Mutations in a minibinder against a bacterial YdhG-like domain-containing protein

Target sequence: MTQPRLLAGGNPQIPKGEGNEPVQAYLDAMPGWKQQIGLLIDRLVLETVPGVAKAVKWNTPLYGLPGQGWFLAFHCFEKYVKVTFFQGMSLAPIPPGKSKQPHVRYLDIRETDEVDEPQLVHWIAQASALPGERQ

Starting binder, 63 residues: MELTPAQREKRRVIYLMRKYQRIVNRLGLSPESEEPRRILRSLVIQYIVTFDGAEEDPDLSLN

Backbone model:
Amino acid sequence: MTQPRLLAGGNPQIPKGEGNEPVQAYLDAMPGWKQQIGLLIDRLVLETVPGVAKAVKWNTPLYGLPGQGWFLAFHCFEKYVKVTFFQGMSLAPIPPGKSKQPHVRYLDIRETDEVDEPQLVHWIAQASALPGERQ
Amino acid sequence: MELTPAQREKRRVIYLMRKYQRIVNRLGLSPESEEPRRILRSLVIQYIVTFDGAEEDPDLSLN
């Protein structure tokens, strides 16, 4: 199997699928510094949320609890990794990235940012306790 | 050539509208059934994770 193609922003093209395998394929294909961010997010979610389910859809890793919908996703852009909190307006503190959807907030992580891991864990714990975004 | 923010948003909306119509037509769905609403919800999620709030466009040729 050849390595995944990188789309605009270095976002890996991964066929949609559920479980660890497609998400691991996405993480393995992430370019440069973005891979370290993706690995960090995956680790913190798994450590914080027992029983979390993962998927890749729309070339995007998604995390949720079975029966509750998605609470977090992330996607690679040229200069940043965009983290989606589907119920971000319900988090304390509210993540800084604004959305056209009334409840959604983003965290854009750039190469030069130092990730605040305790803050990210706190957001993940809060988000996983809320109703997620259902399909 | 770079598109303006308004032009980018218009292209994104048109892309999603066309995707919705193609899926509904391909599957022969009744507009009164629940499945078109589920497809719309899925397209909204795609917009949220790929287009919304982005400083750049995702690659539309692969969507």

The site on the YdhG-like protein is a set of strands and loops rich in aromatic residues. From the binder's second helix, Ile45, Ile48 and Val49 gather around target Phe86, with target Trp58 and Tyr106 also in contact. The binder loop that follows reaches target Phe77, Tyr80 and Arg110. All structures and binding changes here are computed by a model, not measured.

The first design carries Thr50→Asn and Ala54→Val. Thr50, in the second helix, only grazes target Trp58, Thr60, His75, Phe77 and Lys82, while Ala54, in the loop, rests on Phe77. With these mutations, the binder likely ranks far above the starting design. Asn50 hydrogen-bonds to target Thr60 and the Trp58 backbone, and Val54 stays on Phe77. Both the amide's bonds and the larger nonpolar side chain could contribute. This becomes the parent sequence, on which further mutations are made.

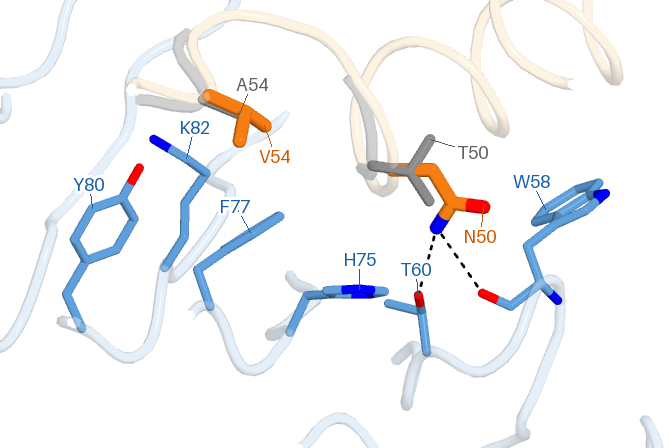
Thr50→Asn and Ala54→Val (old side chains gray, new orange) with target Trp58, Thr60, His75 and Phe77 (blue). In every panel, a dashed line is a polar contact in that particular model; the discussion ignores those that don't recur across predictions.

Val44→Arg replaces a second-helix residue that brushes target Gln101. Predicted affinity, with the parent sequence as reference, increases. Arg44 holds no steady contact, so the gain has no direct explanation, though binder Arg41 and Val49 gain hydrogen bonds to target Gln135 and His75, respectively. Arg44 joins the parent sequence.

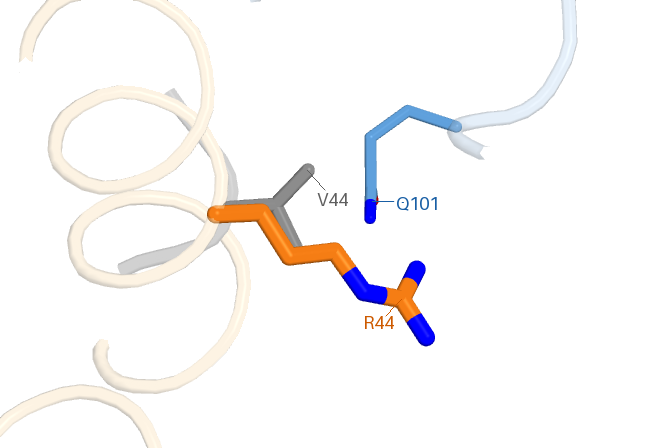
Val44→Arg with target Gln101.

Next come Val49→Arg and Pro58→Ala. Val49 lies against target Thr60 and Phe86, its backbone bonded to His75; binder Pro58, in the loop, skims target Glu78. This pair in the binder: likely a far poorer binder than the parent sequence. The binder docks differently, and neither new residue finds a lasting partner. A long, charged side chain probably fits badly in valine's place.

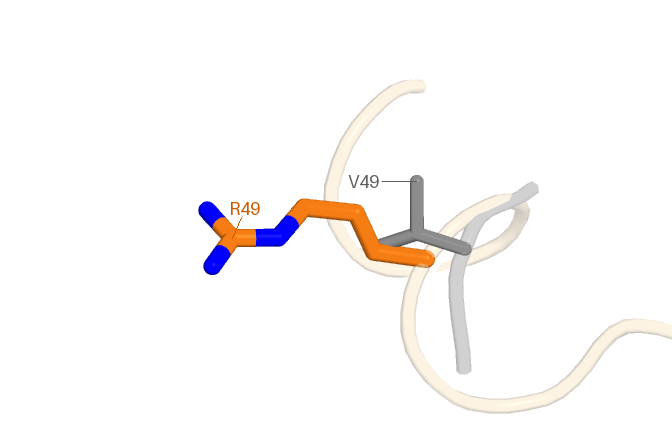
Val49→Arg in overlaid binders, with no target residues drawn.

Asn50→Asp and Glu56→Asp alter an amide bonded to target Trp58, Thr60 and His75 and a loop residue salt-bridged to target Arg110. Basically, the pair pushes predicted binding downward. Neither aspartate keeps those contacts. Aspartate lacks asparagine's side-chain hydrogen-bond donor and glutamate's reach, and either shortfall may matter.

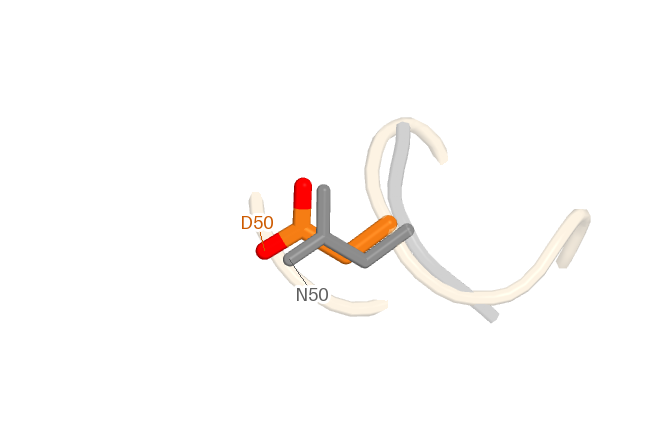
Asn50→Asp in overlaid binders, with no target residues drawn.

Ala6→Tyr, in the first helix, and Ser42→Val, in the second, replace residues that hardly reach target Leu7 and Trp58, respectively. Benchmarked against the parent sequence, the variant ranks about equally for predicted binding. Tyr6 leans on target Leu7, and Val42 on Trp58 and Gln135, but hydrogen bonds to target His75 disappear. The changes may offset each other, and neither mutation is kept.

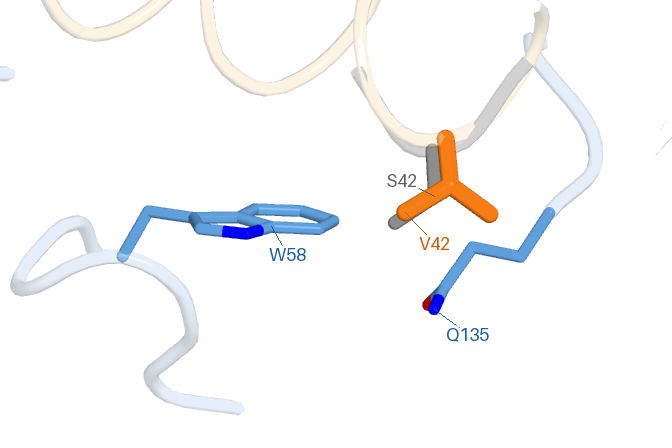
Ser42→Val with target Trp58 and Gln135.

Asn50→His and Val54→Thr change the amide bonded to target Trp58, Thr60 and His75 and the valine on target Phe77. Predicted verdict: neutral. His50 keeps the Trp58 backbone bond and packs against that residue, while Thr54 stays on Phe77 and bonds to target Tyr80. A donor at 50 and a branched side chain at 54 seem to preserve what matters. The parent sequence stands.

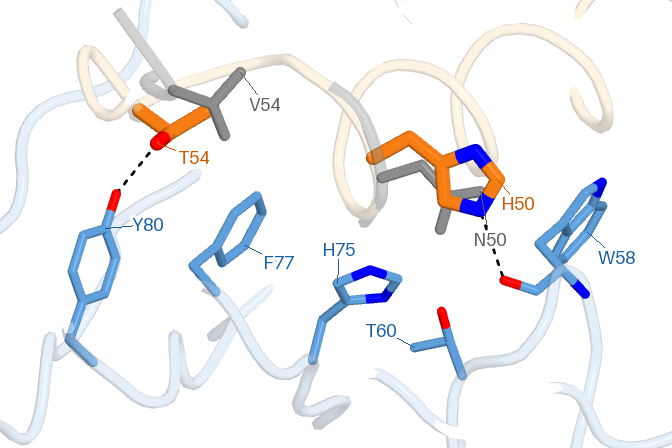
Asn50→His and Val54→Thr with target Trp58, Thr60, His75, Phe77 and Tyr80.

Asp59→Val changes a loop residue resting on target Ala8. With it, the binder likely ranks alongside the parent sequence. Val59 has no stable partner, which suggests that the Ala8 contact is dispensable. The mutation is dropped.

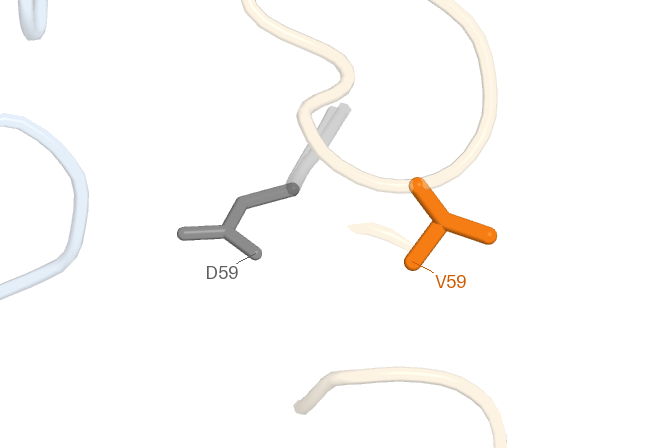
Asp59→Val in overlaid binders, with no target residues drawn.

Val49→Met comes with Asn50→Thr. The valine sits on target Thr60 and Phe86, and the asparagine bonds to Trp58, Thr60 and His75. Modelled affinity decreases relative to the parent sequence. Met49 reaches further, adding target Trp58, Leu62 and Ala73, but Thr50 merely rests on His75. Broader packing apparently fails to repay the lost hydrogen bonds, or methionine is itself a poor fit.

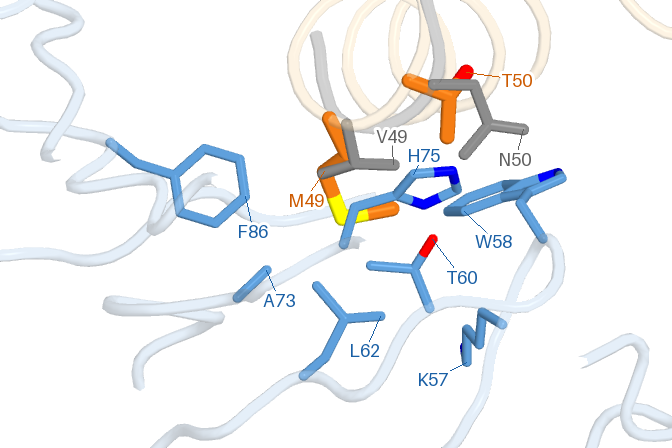
Val49→Met and Asn50→Thr with target Trp58, Thr60, Leu62, Ala73, His75 and Phe86.

Val49→Ala and Leu60→Met replace the valine on target Thr60 and Phe86 and a binder loop leucine on target Phe77. These two in the binder: likely a poorer binder than the parent sequence. Ala49 loses Phe86 and only skims the target's strands, and Met60 leaves Phe77. Lost nonpolar contact at either position could account for the result.

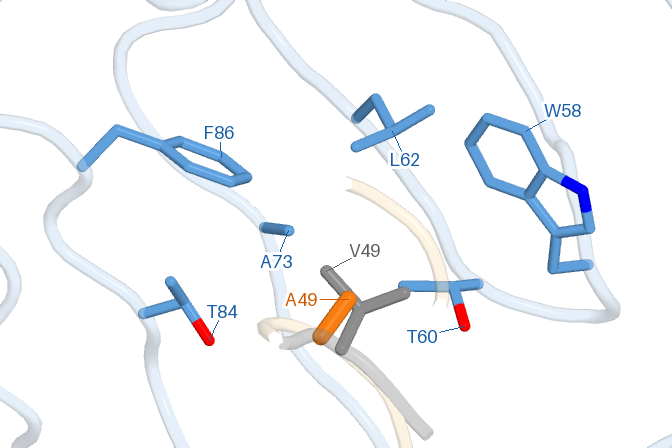
Val49→Ala with target Trp58, Thr60, Thr84 and Phe86.

Ser42→Lys is paired with Ile45→Tyr. Ser42 grazes target Trp58, while Ile45 nestles among Trp58, Phe86, Glu133 and Gln135. In short, the pair pushes computed binding sharply downward. Lys42 still scarcely meets Trp58. Tyr45 keeps the aromatic partners but loses Glu133 and Gln135, and binder Arg41 stops packing against Gln135. The bulky ring may disturb the fit against the target's C-terminal end.

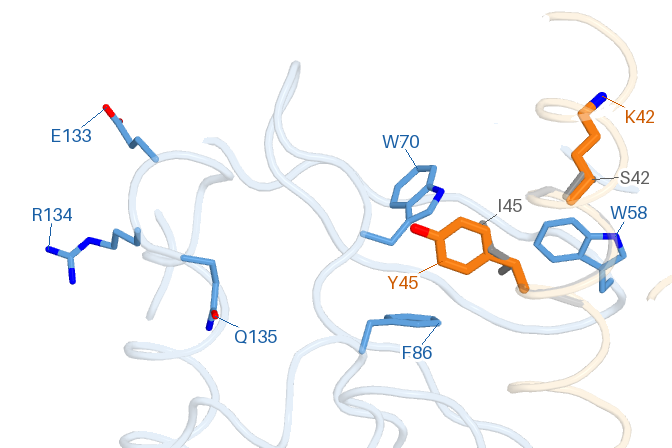
Ile45→Tyr and Ser42→Lys with target Trp58, Phe86, Glu133 and Gln135.

Ala6→Thr and Glu56→Arg change the alanine near target Leu7 and the glutamate paired with target Arg110. Set against the parent sequence, the variant ranks about equally for predicted binding. Thr6 touches target Ala8, and Arg56 has no steady partner. The salt bridge seems inessential, although new bonds from the binder backbone to target Lys82 may compensate. Neither mutation is kept.

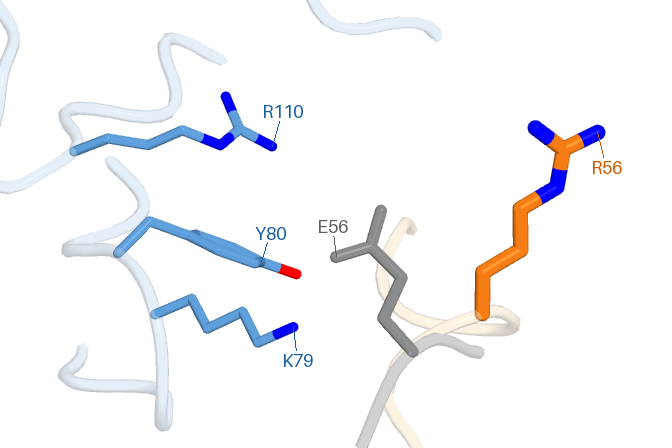
Glu56→Arg with target Lys79, Tyr80 and Arg110.

Arg38→Gln and Arg41→Leu lie in the second helix. Arg38 brushes target Gln135, whereas Arg41 packs against it and bonds to its backbone. Predicted verdict: loss. Both new residues engage target Arg134 instead, while binder Ile45 loses Gln135 and the bonds to target His75 go. The cost may come from this wider loosening.

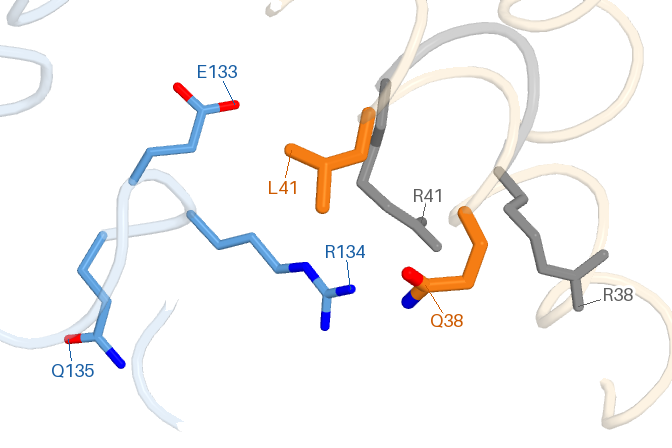
Arg41→Leu and Arg38→Gln with target Glu133, Arg134 and Gln135.

Ile48→Asn comes with Glu56→Lys. Ile48 sits among target Phe86, Gln101, Val104 and Tyr106, its backbone bonded to Tyr106; Glu56 pairs with Arg110. With these mutations, the binder likely ranks far below the parent sequence. It adopts another placement, in which neither new residue holds a contact. Since a positive charge at 56 is tolerated in an earlier design, the polar amide in isoleucine's largely nonpolar niche is the likelier cause.

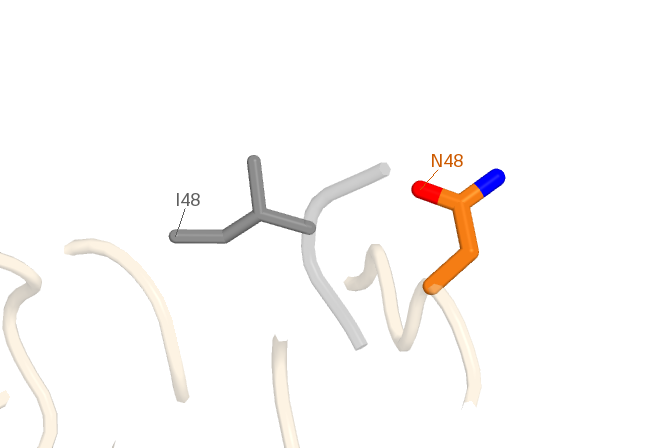
Ile48→Asn in overlaid binders, with no target residues drawn.

Arg41→Asp reverses the charge of the residue bonded to the backbone of target Gln135. Expected affinity, with the parent sequence as reference, is maintained. Asp41 loses the bond but still lies against Gln135, so neither that bond nor the positive charge appears necessary. The parent sequence keeps Arg41.

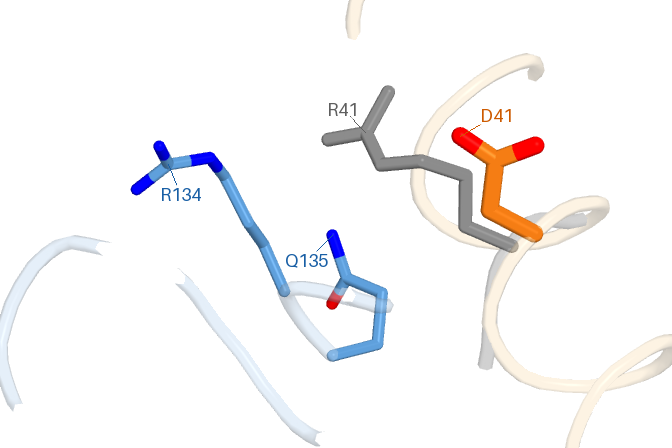
Arg41→Asp with target Arg134 and Gln135.

Glu32→Ala and Gln46→Lys both fall in the second helix, where Glu32 has no lasting target contact and Gln46 rests on target Trp58. This pair in the binder: likely a better binder than the parent sequence. Ala32 likewise has no partner, Lys46 stays on Trp58, and binder Asn50 loses its bonds to target Thr60 and His75. The contacts do not explain the gain, though a cation beside a tryptophan ring can be favorable and alanine suits helices. Both mutations enter the parent sequence.

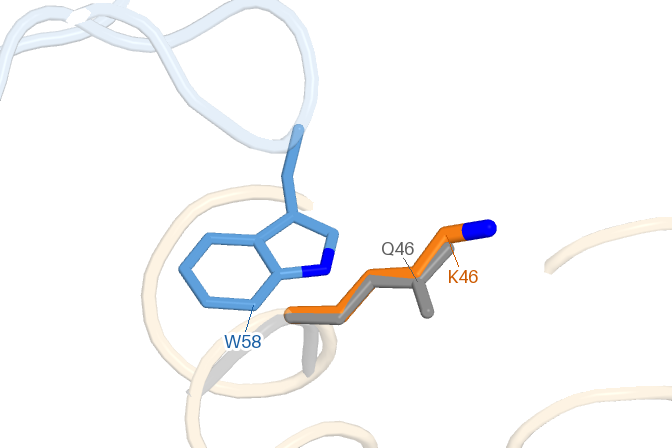
Gln46→Lys with target Trp58.

Arg44→Val and Val54→Ala restore two starting residues. In the current parent sequence, Arg44 hydrogen-bonds to target Gln101 and forms a salt bridge with Glu133, while Val54 lies on Phe77. Basically, the reversions push predicted binding steeply downward. Val44 only brushes Gln101, and Ala54 meets Phe77 with a smaller side chain. Losing arginine probably costs something, given its earlier gain alone; the share of position 54 is unresolved.

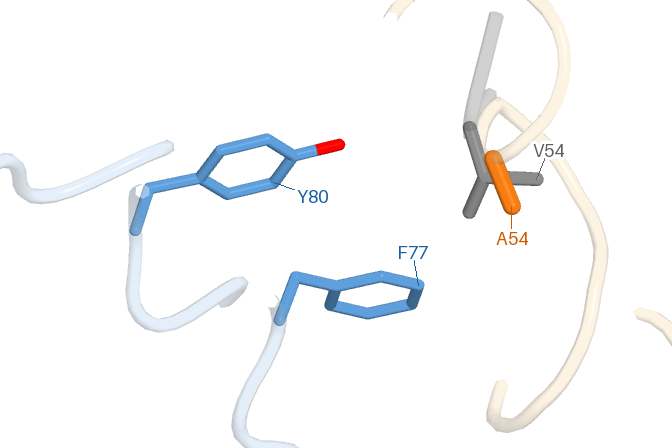
Val54→Ala with target Phe77 and Tyr80.

Arg44→Pro replaces the same partner of target Gln101 and Glu133. Benchmarked against the parent sequence, this variant ranks far lower for predicted binding. The model cannot place it reliably on the target. Proline lacks a backbone NH and probably distorts the helix just before binder Ile45, Ile48 and Val49.

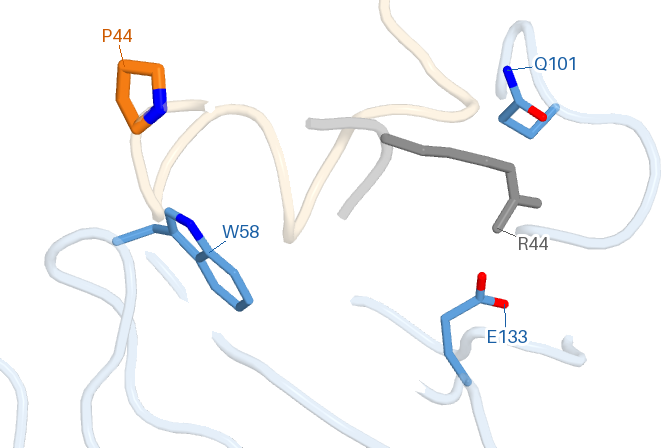
Arg44→Pro laid onto the parent complex, with target Trp58, Gln101 and Glu133.

Lys46→Arg and Ile48→Glu change the lysine on target Trp58 and the isoleucine among target Phe86, Gln101, Val104 and Tyr106. Predicted verdict: a large loss. Arg46 remains on Trp58, but Glu48 leaves Phe86 and Val104 and bonds to target Ser99, Tyr106 and the Lys100 backbone. The binder shifts, and its Ile45 loses Trp58. The new polar bonds seem a poor substitute for nonpolar packing.

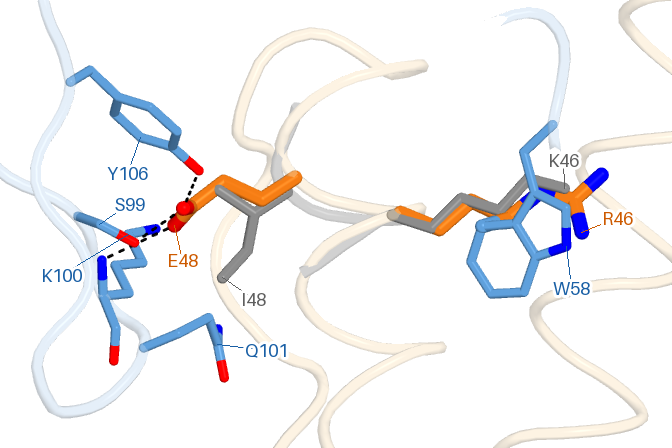
Ile48→Glu and Lys46→Arg in overlaid binders, with target Trp58, Ser99, Lys100 and Tyr106.

Val49→Ser comes with Asp52→Phe. Val49 contacts target Thr60 and Phe86, and Asp52, in the loop, hydrogen-bonds to target Ser99 and Tyr106. With this pair, the binder likely ranks far below the parent sequence. No trustworthy placement emerges, so new contacts cannot be read. Serine offers less nonpolar surface and phenylalanine cannot make aspartate's side-chain bonds; either could be responsible.

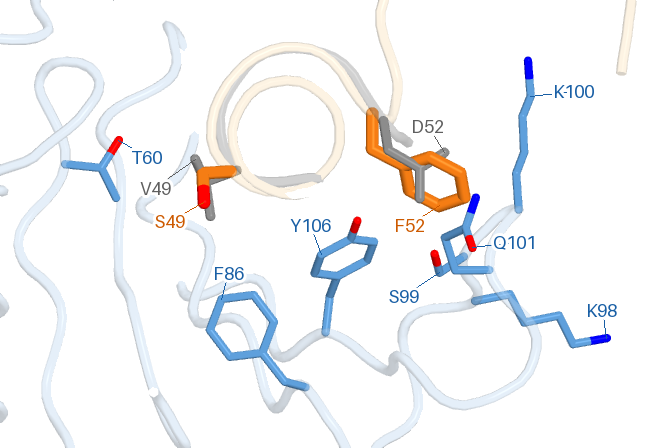
Asp52→Phe and Val49→Ser laid onto the parent complex, with target Thr60, Phe86, Ser99 and Tyr106.

The best design carries Glu32→Ala, Val44→Arg, Gln46→Lys, Thr50→Asn and Ala54→Val. It is predicted to bind far better than the start, and its interface is modelled with confidence.

Final sequence: MELTPAQREKRRVIYLMRKYQRIVNRLGLSPASEEPRRILRSLRIKYIVNFDGVEEDPDLSLN

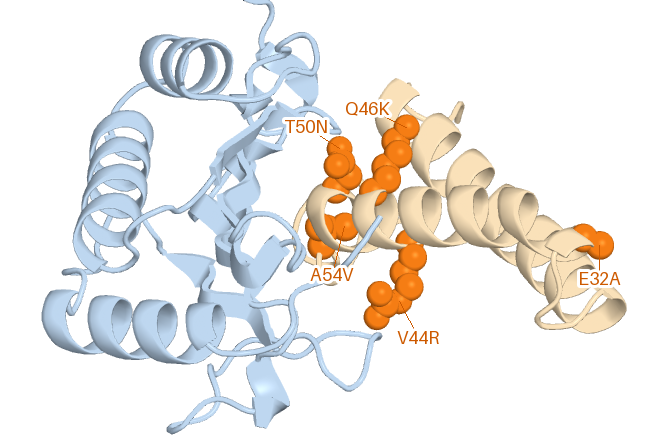
The final complex, with the target pale blue, the binder pale orange and side chains that differ from the start as orange spheres.

The predictions favor an unbroken binder helix presenting Ile45, Ile48 and Val49 around target Phe86. Every design that changes one of these branched nonpolar residues fares worse, although each also carries a second mutation. Around that core, they favor arginine at binder position 44, within reach of target Gln101 and Glu133, and a donor such as asparagine or histidine at 50 for the target Trp58 backbone. Paired mutations also support valine or threonine at 54 against target Phe77, Lys46 on target Trp58 together with binder Ala32, and keeping Asp52 for target Ser99 and Tyr106.

Binder positions 6, 41, 56 and 59 look more forgiving. The changes to avoid, on these predictions, are proline at 44, a bulky ring at 45, polar or charged side chains at 48 or 49, and a change of size at 49. Added contacts alone do not reliably improve predicted binding.